Target, a cupin domain-containing protein: MSASIFTHLDDNHPGPWNPHPAFTGVSLKATLCGADTNNAFSAHLVRIDPGCVIGMHTHETQCELHEVAEGSGQCVLAGEVLDYAPGVSAVMPVGAAHEVRAGKNGLKILAKFVPPLV

Starting nanobody, numbered sequentially along the chain: QVQLVESGGGSVQAGGSLRLSCAASGYTSSIIIMGWFRQAPGKEREGVAALLKALNETYYADSVKGRFTVSLDNAKNTVYLQMNSLKPEDTALYYCAADEKTGRQNQLALDYDYWGQGTQVTVSA

In silico complex, binder last:
């Protein structure tokens, strides 16, 4: 992919929503891959339907940044519950188990992975 | 049409480490998740750890969290289980498994599509 700059890192970003292979009601859209960022990070839109959950999991090689764009919910990280609402930012350290629960209005999260996931 | 071959099992003293390997061959592009399971003598088979390939997401049984790490070498289609701080209760036949199903809620459930032959791990007190 050529080194281009996308003007929209939100729902208007071109490309498909892909369902999460394990968790019902969870979809992802890659917006920037490693090639776009000189292998520094990848970026993804994450949509969680109302009441749906990204179940407890770990990333053994990536640190992950969540930036809540829309909706409400909770993140469980290292046994602590963090309330998610627009403007909340949270870091999932490498190897830290976490789970994300969408509230009644769902959640939309801008996620970045360091190093890149894709 | 996926074949799984485990290696790396053996005997070790409590507190020691072992690394298991599982090489996958055949139509591996269809695999969604790979996992490690174990069966101790006289016990039911249980899930140990799993890795969801596309998103590099890992899952662990409570009994191994913080001690075991699952990882994937995508170029070699090989999944590893690094086992640290081993205990006698970790003694078991360890199986590699691979699954093509989506929508699974429990990544350590026993209904995986493909299974290896198993490799024995024995931990002495």
């Amino acid at each position: 992919m050529s080194a281009s700059i996308f003007t929209h890192l939100d729902d208007n970003h071109p490309g498909p929503w892909n369902p999460h292979p394990a968790f019902t009601g969870v979809s992802l859209k890659a917006t920037l891959c490693g090639a776009d960022t000189n292998n520094a990070f990848s970026a993804h839109l994450v949509r969680i339907d109302p009441g749906c959950v990204i179940g407890m999991h770990t990333h053994e090689t990536q640190c992950e940044l969540h930036e809540v764009a829309e909706g409400s919910g909770q993140c469980v990280l290292a046994g602590e519950v963090l309330d998610y609402a627009p403007g909340v930012s949270a870091v999932m350290p490498v190897g830290a188990a976490h789970e994300v629960r969408a509230g009644k209005n769902g959640l939309k999260i801008l996620a970045k992975f360091v190093p890149p996931l894709v | 049409q996926v074949q799984l071959v485990e290696s790396g099992g053996g005997s070790v003293q409590a507190g020691g480490s072992l690394r298991l390997s599982c090489a996958a061959s055949g139509y591996t592009s269809s695999i969604i998740i790979m996992g490690w399971f174990r069966q101790a003598p006289g016990k039911e088979r249980e899930g140990v750890a799993a890795l969801l390939k596309a998103l590099n997401e890992t899952y662990y049984a409570d009994s191994v969290k913080g001690r075991f790490t699952v990882s994937l070498d995508n170029a070699k289609n090989t999944v590893y289980l690094q086992m640290n701080s081993l205990k006698p209760e970790d003694t078991a036949l360890y199986y590699c498994a691979a699954d093509e199903k989506t929508g699974r809620q429990n990544q350590l459930a026993l209904d995986y599509d493909y299974w290896g032959q198993g490799t024995q791990v024995t931990v002495s007190a």

Every structure and binding outcome here comes from a computed prediction, not a measurement.

## Round 1: G103A

G103A adds a methyl group to a CDR3 glycine that shares a backbone hydrogen bond with target P21. Computed for G103A: weaker binding than the starting design, which remains the reference (the best design so far). The variant cannot be placed reliably on the target, so no contacts explain the loss.

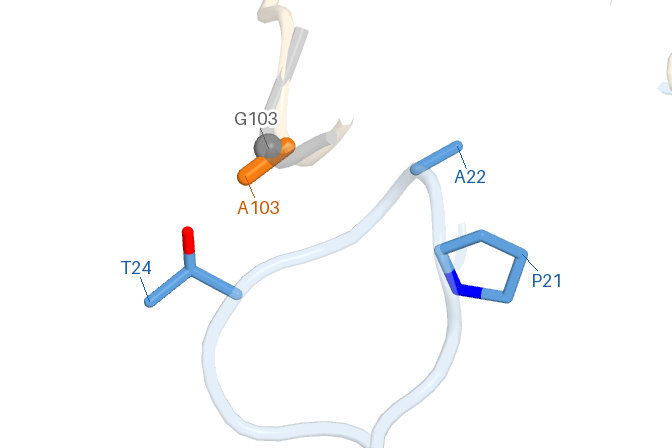
G103A near target P21, A22 and T24, with the old side chain gray, the new one orange and target residues blue. Throughout, dashed lines are the polar contacts of just the one model drawn; the discussion ignores those that don't recur across predictions.

## Round 2: T58S

Binder T58, in CDR2, hydrogen-bonds to the backbone of target T58 and both bonds to and rests against target E60. T58S is likely an improvement, and it enters the reference. Serine keeps only the backbone-to-backbone bond, so the contacts do not account for the gain.

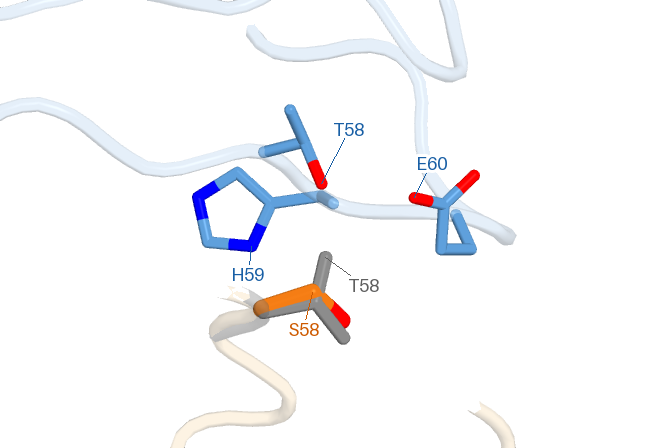
Binder T58S beside target T58, H59 and E60.

## Round 3: I33F and R104K

I33, in CDR1, has no consistent target contact, while R104, in CDR3, grazes target P21 and A22. Think of I33F with R104K as a predicted upgrade to binding; both carry forward.

F33 now lies against target P21 and A22, K104 still grazes them, and binder Q105 gains a hydrogen bond to target T24. The larger ring plausibly reaches nonpolar surface that isoleucine misses, though this round isolates neither mutation.

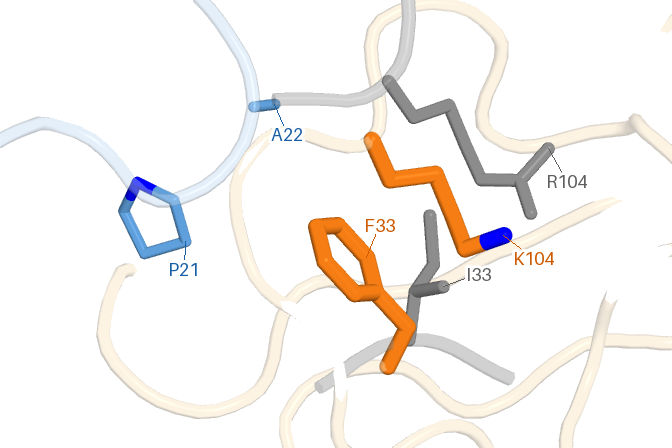
I33F and R104K near target P21 and A22.

## Round 4: L52T and Q105V

L52, in CDR2, sits against target P21, and binder Q105 hydrogen-bonds to target T24. Here's what L52T with Q105V does to this binder: it sharply lowers predicted affinity. The reference stands.

T52 still meets target P21, now joined by binder L55, but V105 has no lasting contact. The missing hydrogen bond and threonine's smaller nonpolar surface could both contribute.

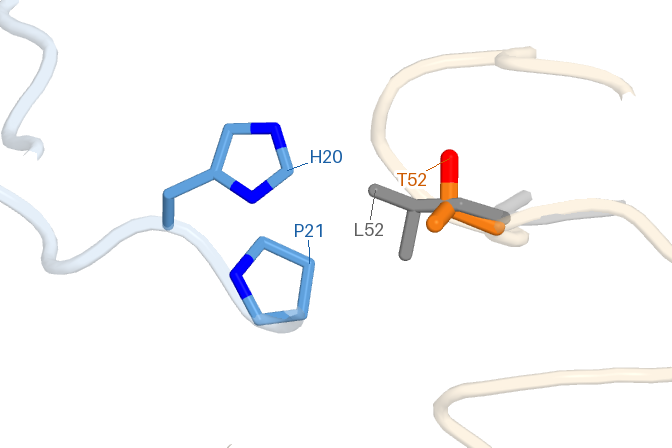
L52T beside target H20 and P21.

## Round 5: E57D

E57, in CDR2, hydrogen-bonds to target H20 and lies against target H57 and H59. The E57D variant is modelled to bind far less tightly than the reference and is dropped.

D57 still touches target H57 but bonds to H59 instead of H20. Binder F33 and T102 lose contact with target P21, and binder N56 loses its bond to target H59. Aspartate keeps the charge but is a carbon shorter, suggesting that reach matters among these histidines.

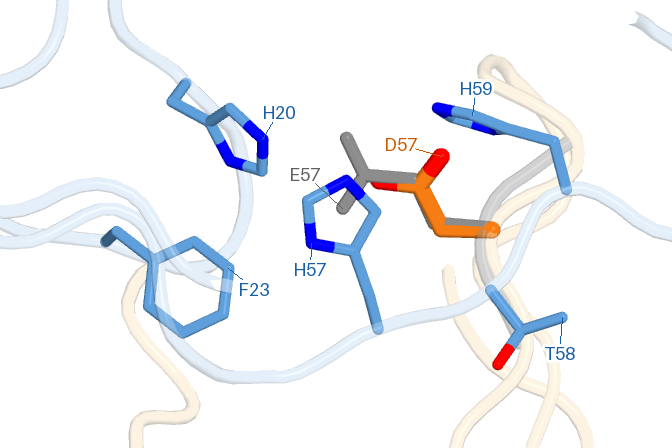
E57D among target H20, H57 and H59.

## Round 6: Y59S

Y59, in CDR2, rests against target F23 and H57. Carrying Y59S, the nanobody is probably a much weaker binder than the reference, so tyrosine stays. No reliable bound arrangement emerges, but a small polar serine presumably cannot replace a ring nestled against aromatic neighbours.

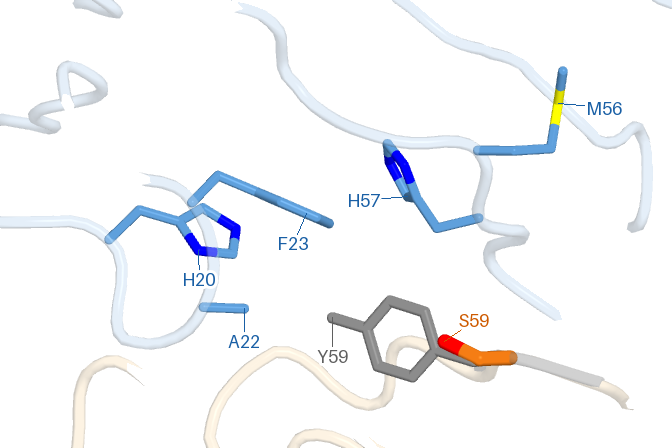
Y59S laid onto the reference's pose, near target F23, M56 and H57.

## Round 7: G103L and Q105E

In CDR3, G103 has its backbone bond to target P21, and Q105 bonds to target T24. Computed for G103L with Q105E: tighter binding to the target. This becomes the reference.

L103 trades the backbone bond for packing against target A22, E105 keeps the bond to target T24, and binder T102 eases off target P21. Leucine's nonpolar contact may help, but so may the new charge at 105.

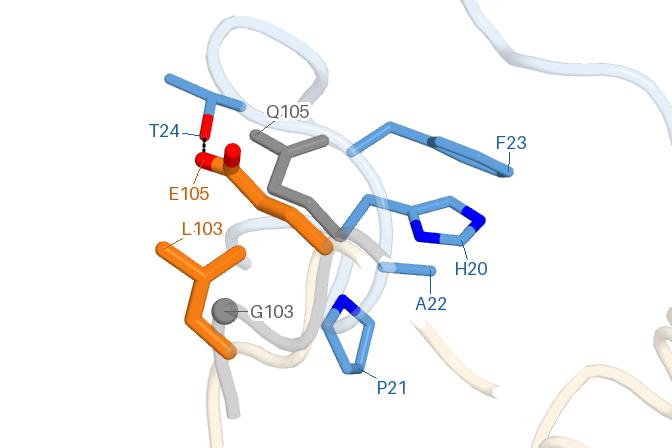
G103L and Q105E along target P21, A22 and T24.

## Round 8: N56G and T102P

N56, in CDR2, hydrogen-bonds to target T61 and Q62 and, through its backbone, to H59. T102, in CDR3, only brushes target P21. N56G with T102P is likely a major setback, and neither is kept.

Lacking a side chain, G56 retains only the backbone bond, while P102 stays peripheral. Also lost are the reference's backbone bond between binder K104 and target P21 and the bond from binder E105 to target T24. Removing the amide may be costly, and proline may distort CDR3.

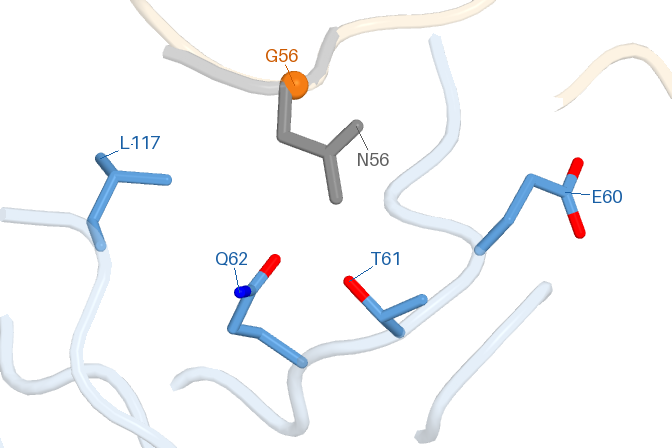
N56G near target E60, T61, Q62 and L117.

## Round 9: T102K and L103G

Binder T102 skims target P21, and binder L103 covers target A22. Think of T102K with L103G as a steep downgrade to predicted binding; the reference is unchanged.

K102 makes little contact. G103 regains its backbone bond to target P21, but binder K104 loses its own, and binder I32 loses its packing there. This fits a useful role for leucine, although the added lysine could also be responsible.

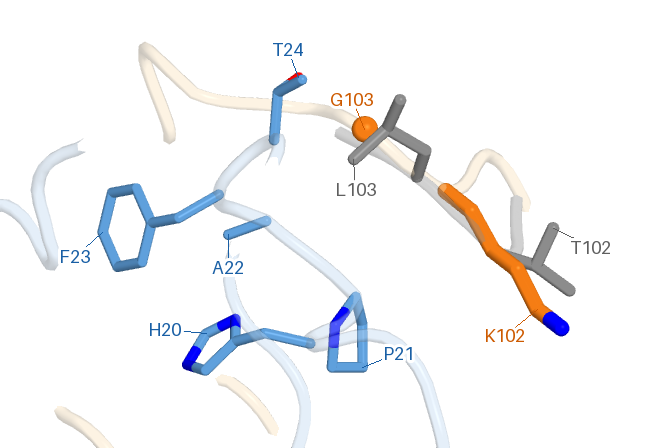
T102K and L103G near target P21, A22 and F23.

## Round 10: E57M

E57M puts an uncharged chain in place of the binder glutamate that bonds to target H20 and touches H57 and H59. Here's what it does to this binder: it greatly lowers expected affinity, so E57 stays. The variant has no dependable placement, but methionine's inability to match glutamate's polar bonding is a plausible cause.

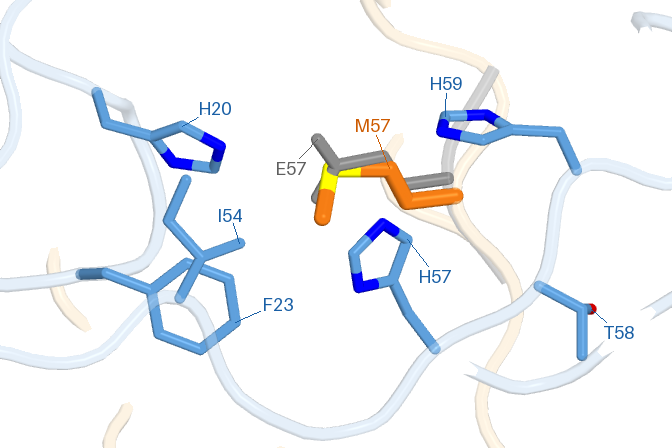
E57M among target H20, F23, H57 and H59.

## Round 11: A54S and A109G

Neither A54, in CDR2, nor A109, in CDR3, touches the target consistently. The variant with A54S and A109G is predicted to bind more tightly than the reference and replaces it. S54 just grazes target P21 and G109 still has no stable contact, which leaves the gain unexplained.

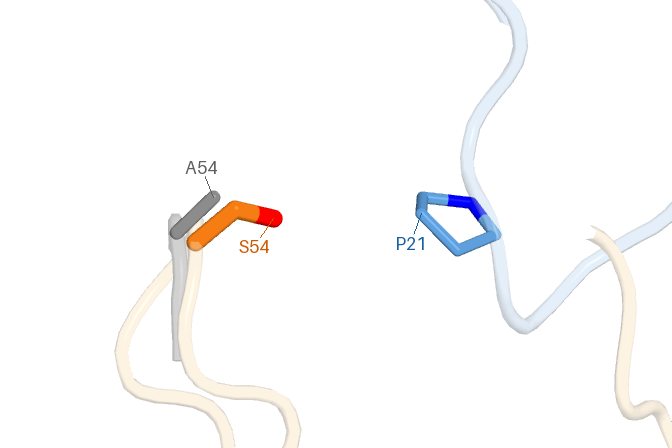
A54S beside target P21.

## Round 12: L52Y and L103N

Binder L52 and L103 lie against target P21 and A22, respectively. Carrying L52Y and L103N, the nanobody is probably a far weaker binder than the reference, which keeps both leucines.

Y52 touches target H20 and P21, and N103 makes a backbone bond to P21. Binder E57 and T102 gain packing, but binder L55 leaves target H20, and binder Q107 loses a hydrogen bond to the backbone of target A22. Tyrosine may crowd its neighbour, while asparagine gives up nonpolar contact.

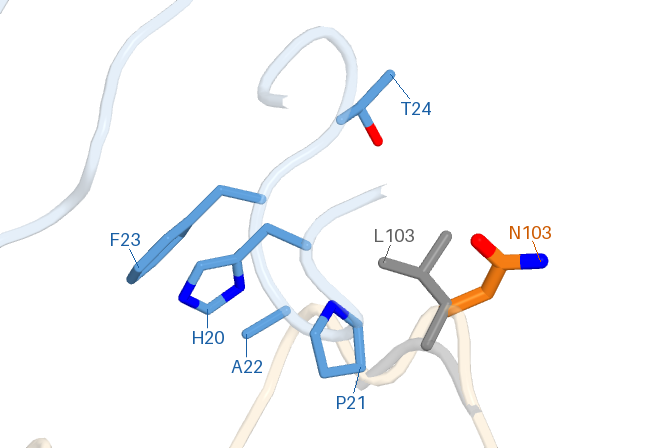
L103N near target P21, A22 and F23.

## Round 13: L55K and N56Q

L55, in CDR2, leans on target H20 and L28, and binder N56 bonds to target T61 and Q62. Both backbones bond to target H59. Computed for L55K with N56Q: much weaker binding, so both are discarded.

The modelled complex is too uncertain to show contacts. Lysine may put charge in a spot suited to leucine, and glutamine may overshoot asparagine's partners.

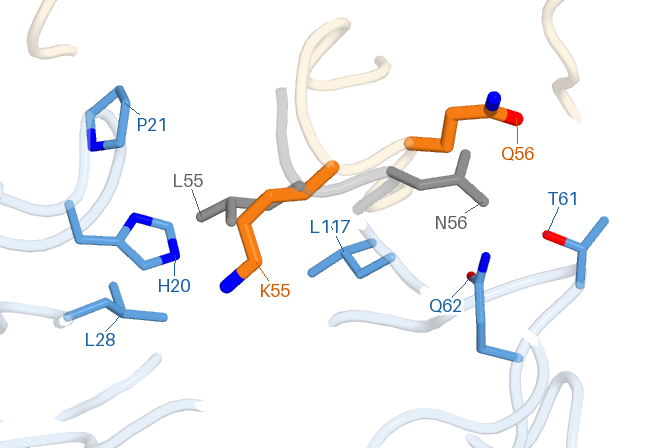
L55K and N56Q laid onto the reference's pose, near target H20, L28, T61 and Q62.

## Round 14: F33L

Binder F33 covers target P21 and A22. F33L is likely a setback, and the reference keeps phenylalanine.

L33 makes no sustained contact. Binder L103 gains a backbone bond to target P21 and packing against F23, but binder K104, E105 and Q107 lose their hydrogen bonds. Like the original isoleucine, leucine seems to fall short of a surface the ring reaches, and the ring may also help position CDR3.

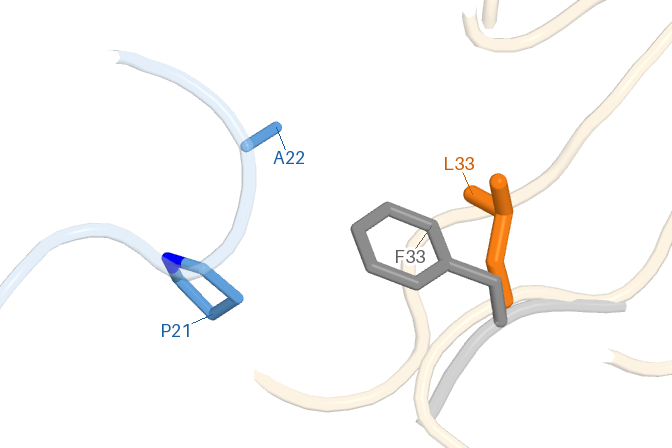
F33L beside target P21 and A22.

## Round 15: F33L and L55F

Binder F33 meets target P21 and A22, while binder L55 touches target H20 and L28 and bonds to H59. Think of F33L with L55F as a large predicted downgrade to binding; neither carries forward.

L33 again disengages. F55 adds contact with target P21 but loses the backbone bond to H59, binder K104 loses its backbone bond, and binder Q107 leaves target A22. The drop exceeds that of F33L alone, suggesting that a bulky ring at 55 adds harm in this background.

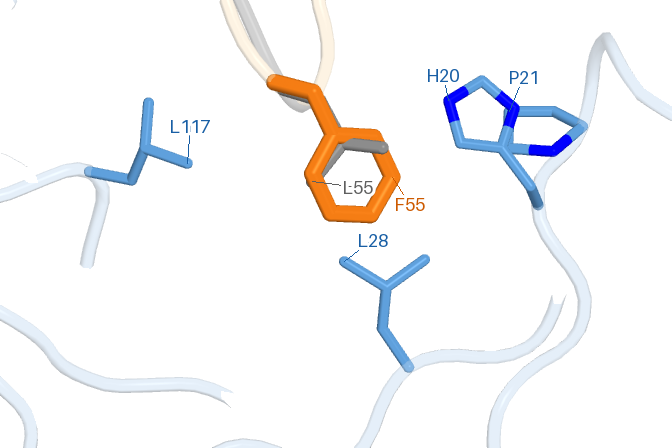
L55F near target H20, P21 and L28.

## Round 16: E57M

E57M returns on the updated reference, where binder E57 still bonds to target H20 and touches H57 and H59. Here's what it does this time: it sharply lowers computed affinity, and glutamate is retained.

M57 fits against target H20, F23, H57 and H59 but makes no hydrogen bond, and the CDR1 and CDR3 contacts around target P21 rearrange. Together with E57D, this suggests that the position needs both glutamate's length and its carboxylate.

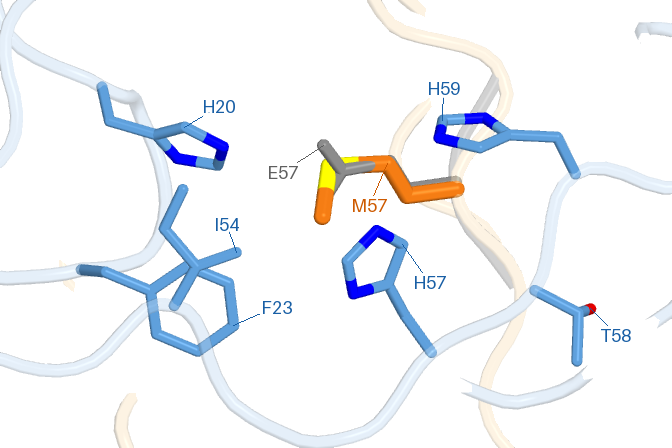
E57M beside target H20, F23, H57 and H59.

## The final design

The best design comes from round 11 and carries I33F, A54S, T58S, G103L, R104K, Q105E and A109G. It is predicted to bind far better than the start, with a confidently modelled interface.

Final nanobody: QVQLVESGGGSVQAGGSLRLSCAASGYTSSIIFMGWFRQAPGKEREGVAALLKSLNESYYADSVKGRFTVSLDNAKNTVYLQMNSLKPEDTALYYCAADEKTLKENQLGLDYDYWGQGTQVTVSA

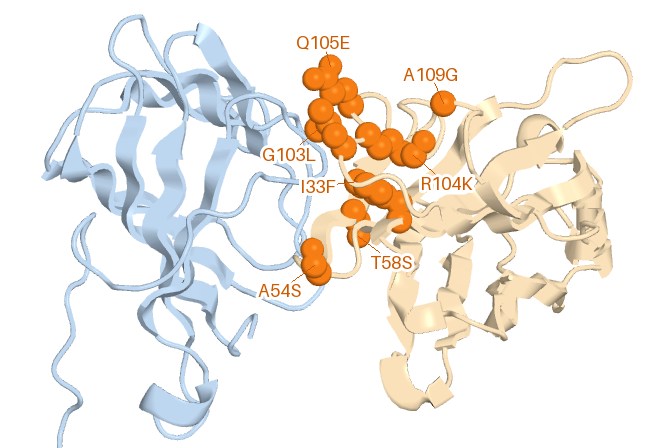
The final complex, with the target pale blue, the binder pale orange and side chains that differ from the start as orange spheres.

## What the target wants

The predictions favor a CDR2 closely matched to the target's histidines and their neighbours. That means glutamate at binder position 57 to bond to target H20, and an aromatic ring at 59 against target F23 and H57. Paired mutations also support keeping leucines at 52 and 55, and asparagine at 56 for target T61 and Q62. Serine suffices for the backbone bond at 58. Framework Y60 and T69 contact target E60 but are untested.

On the target loop from P21 to T24, the predictions favor phenylalanine at binder position 33. They also favor a CDR3 with L103 against target A22, E105 bonding to target T24, and K104 and Q107 bonding to the loop's backbone, though these contributions are not isolated.

They disfavor shortening binder E57 or making it nonpolar, removing the ring at 33 or 59, and replacing G103 with alanine. Extra bulk at 52 or 55 and charge at 55 also look risky, on the evidence of paired mutations.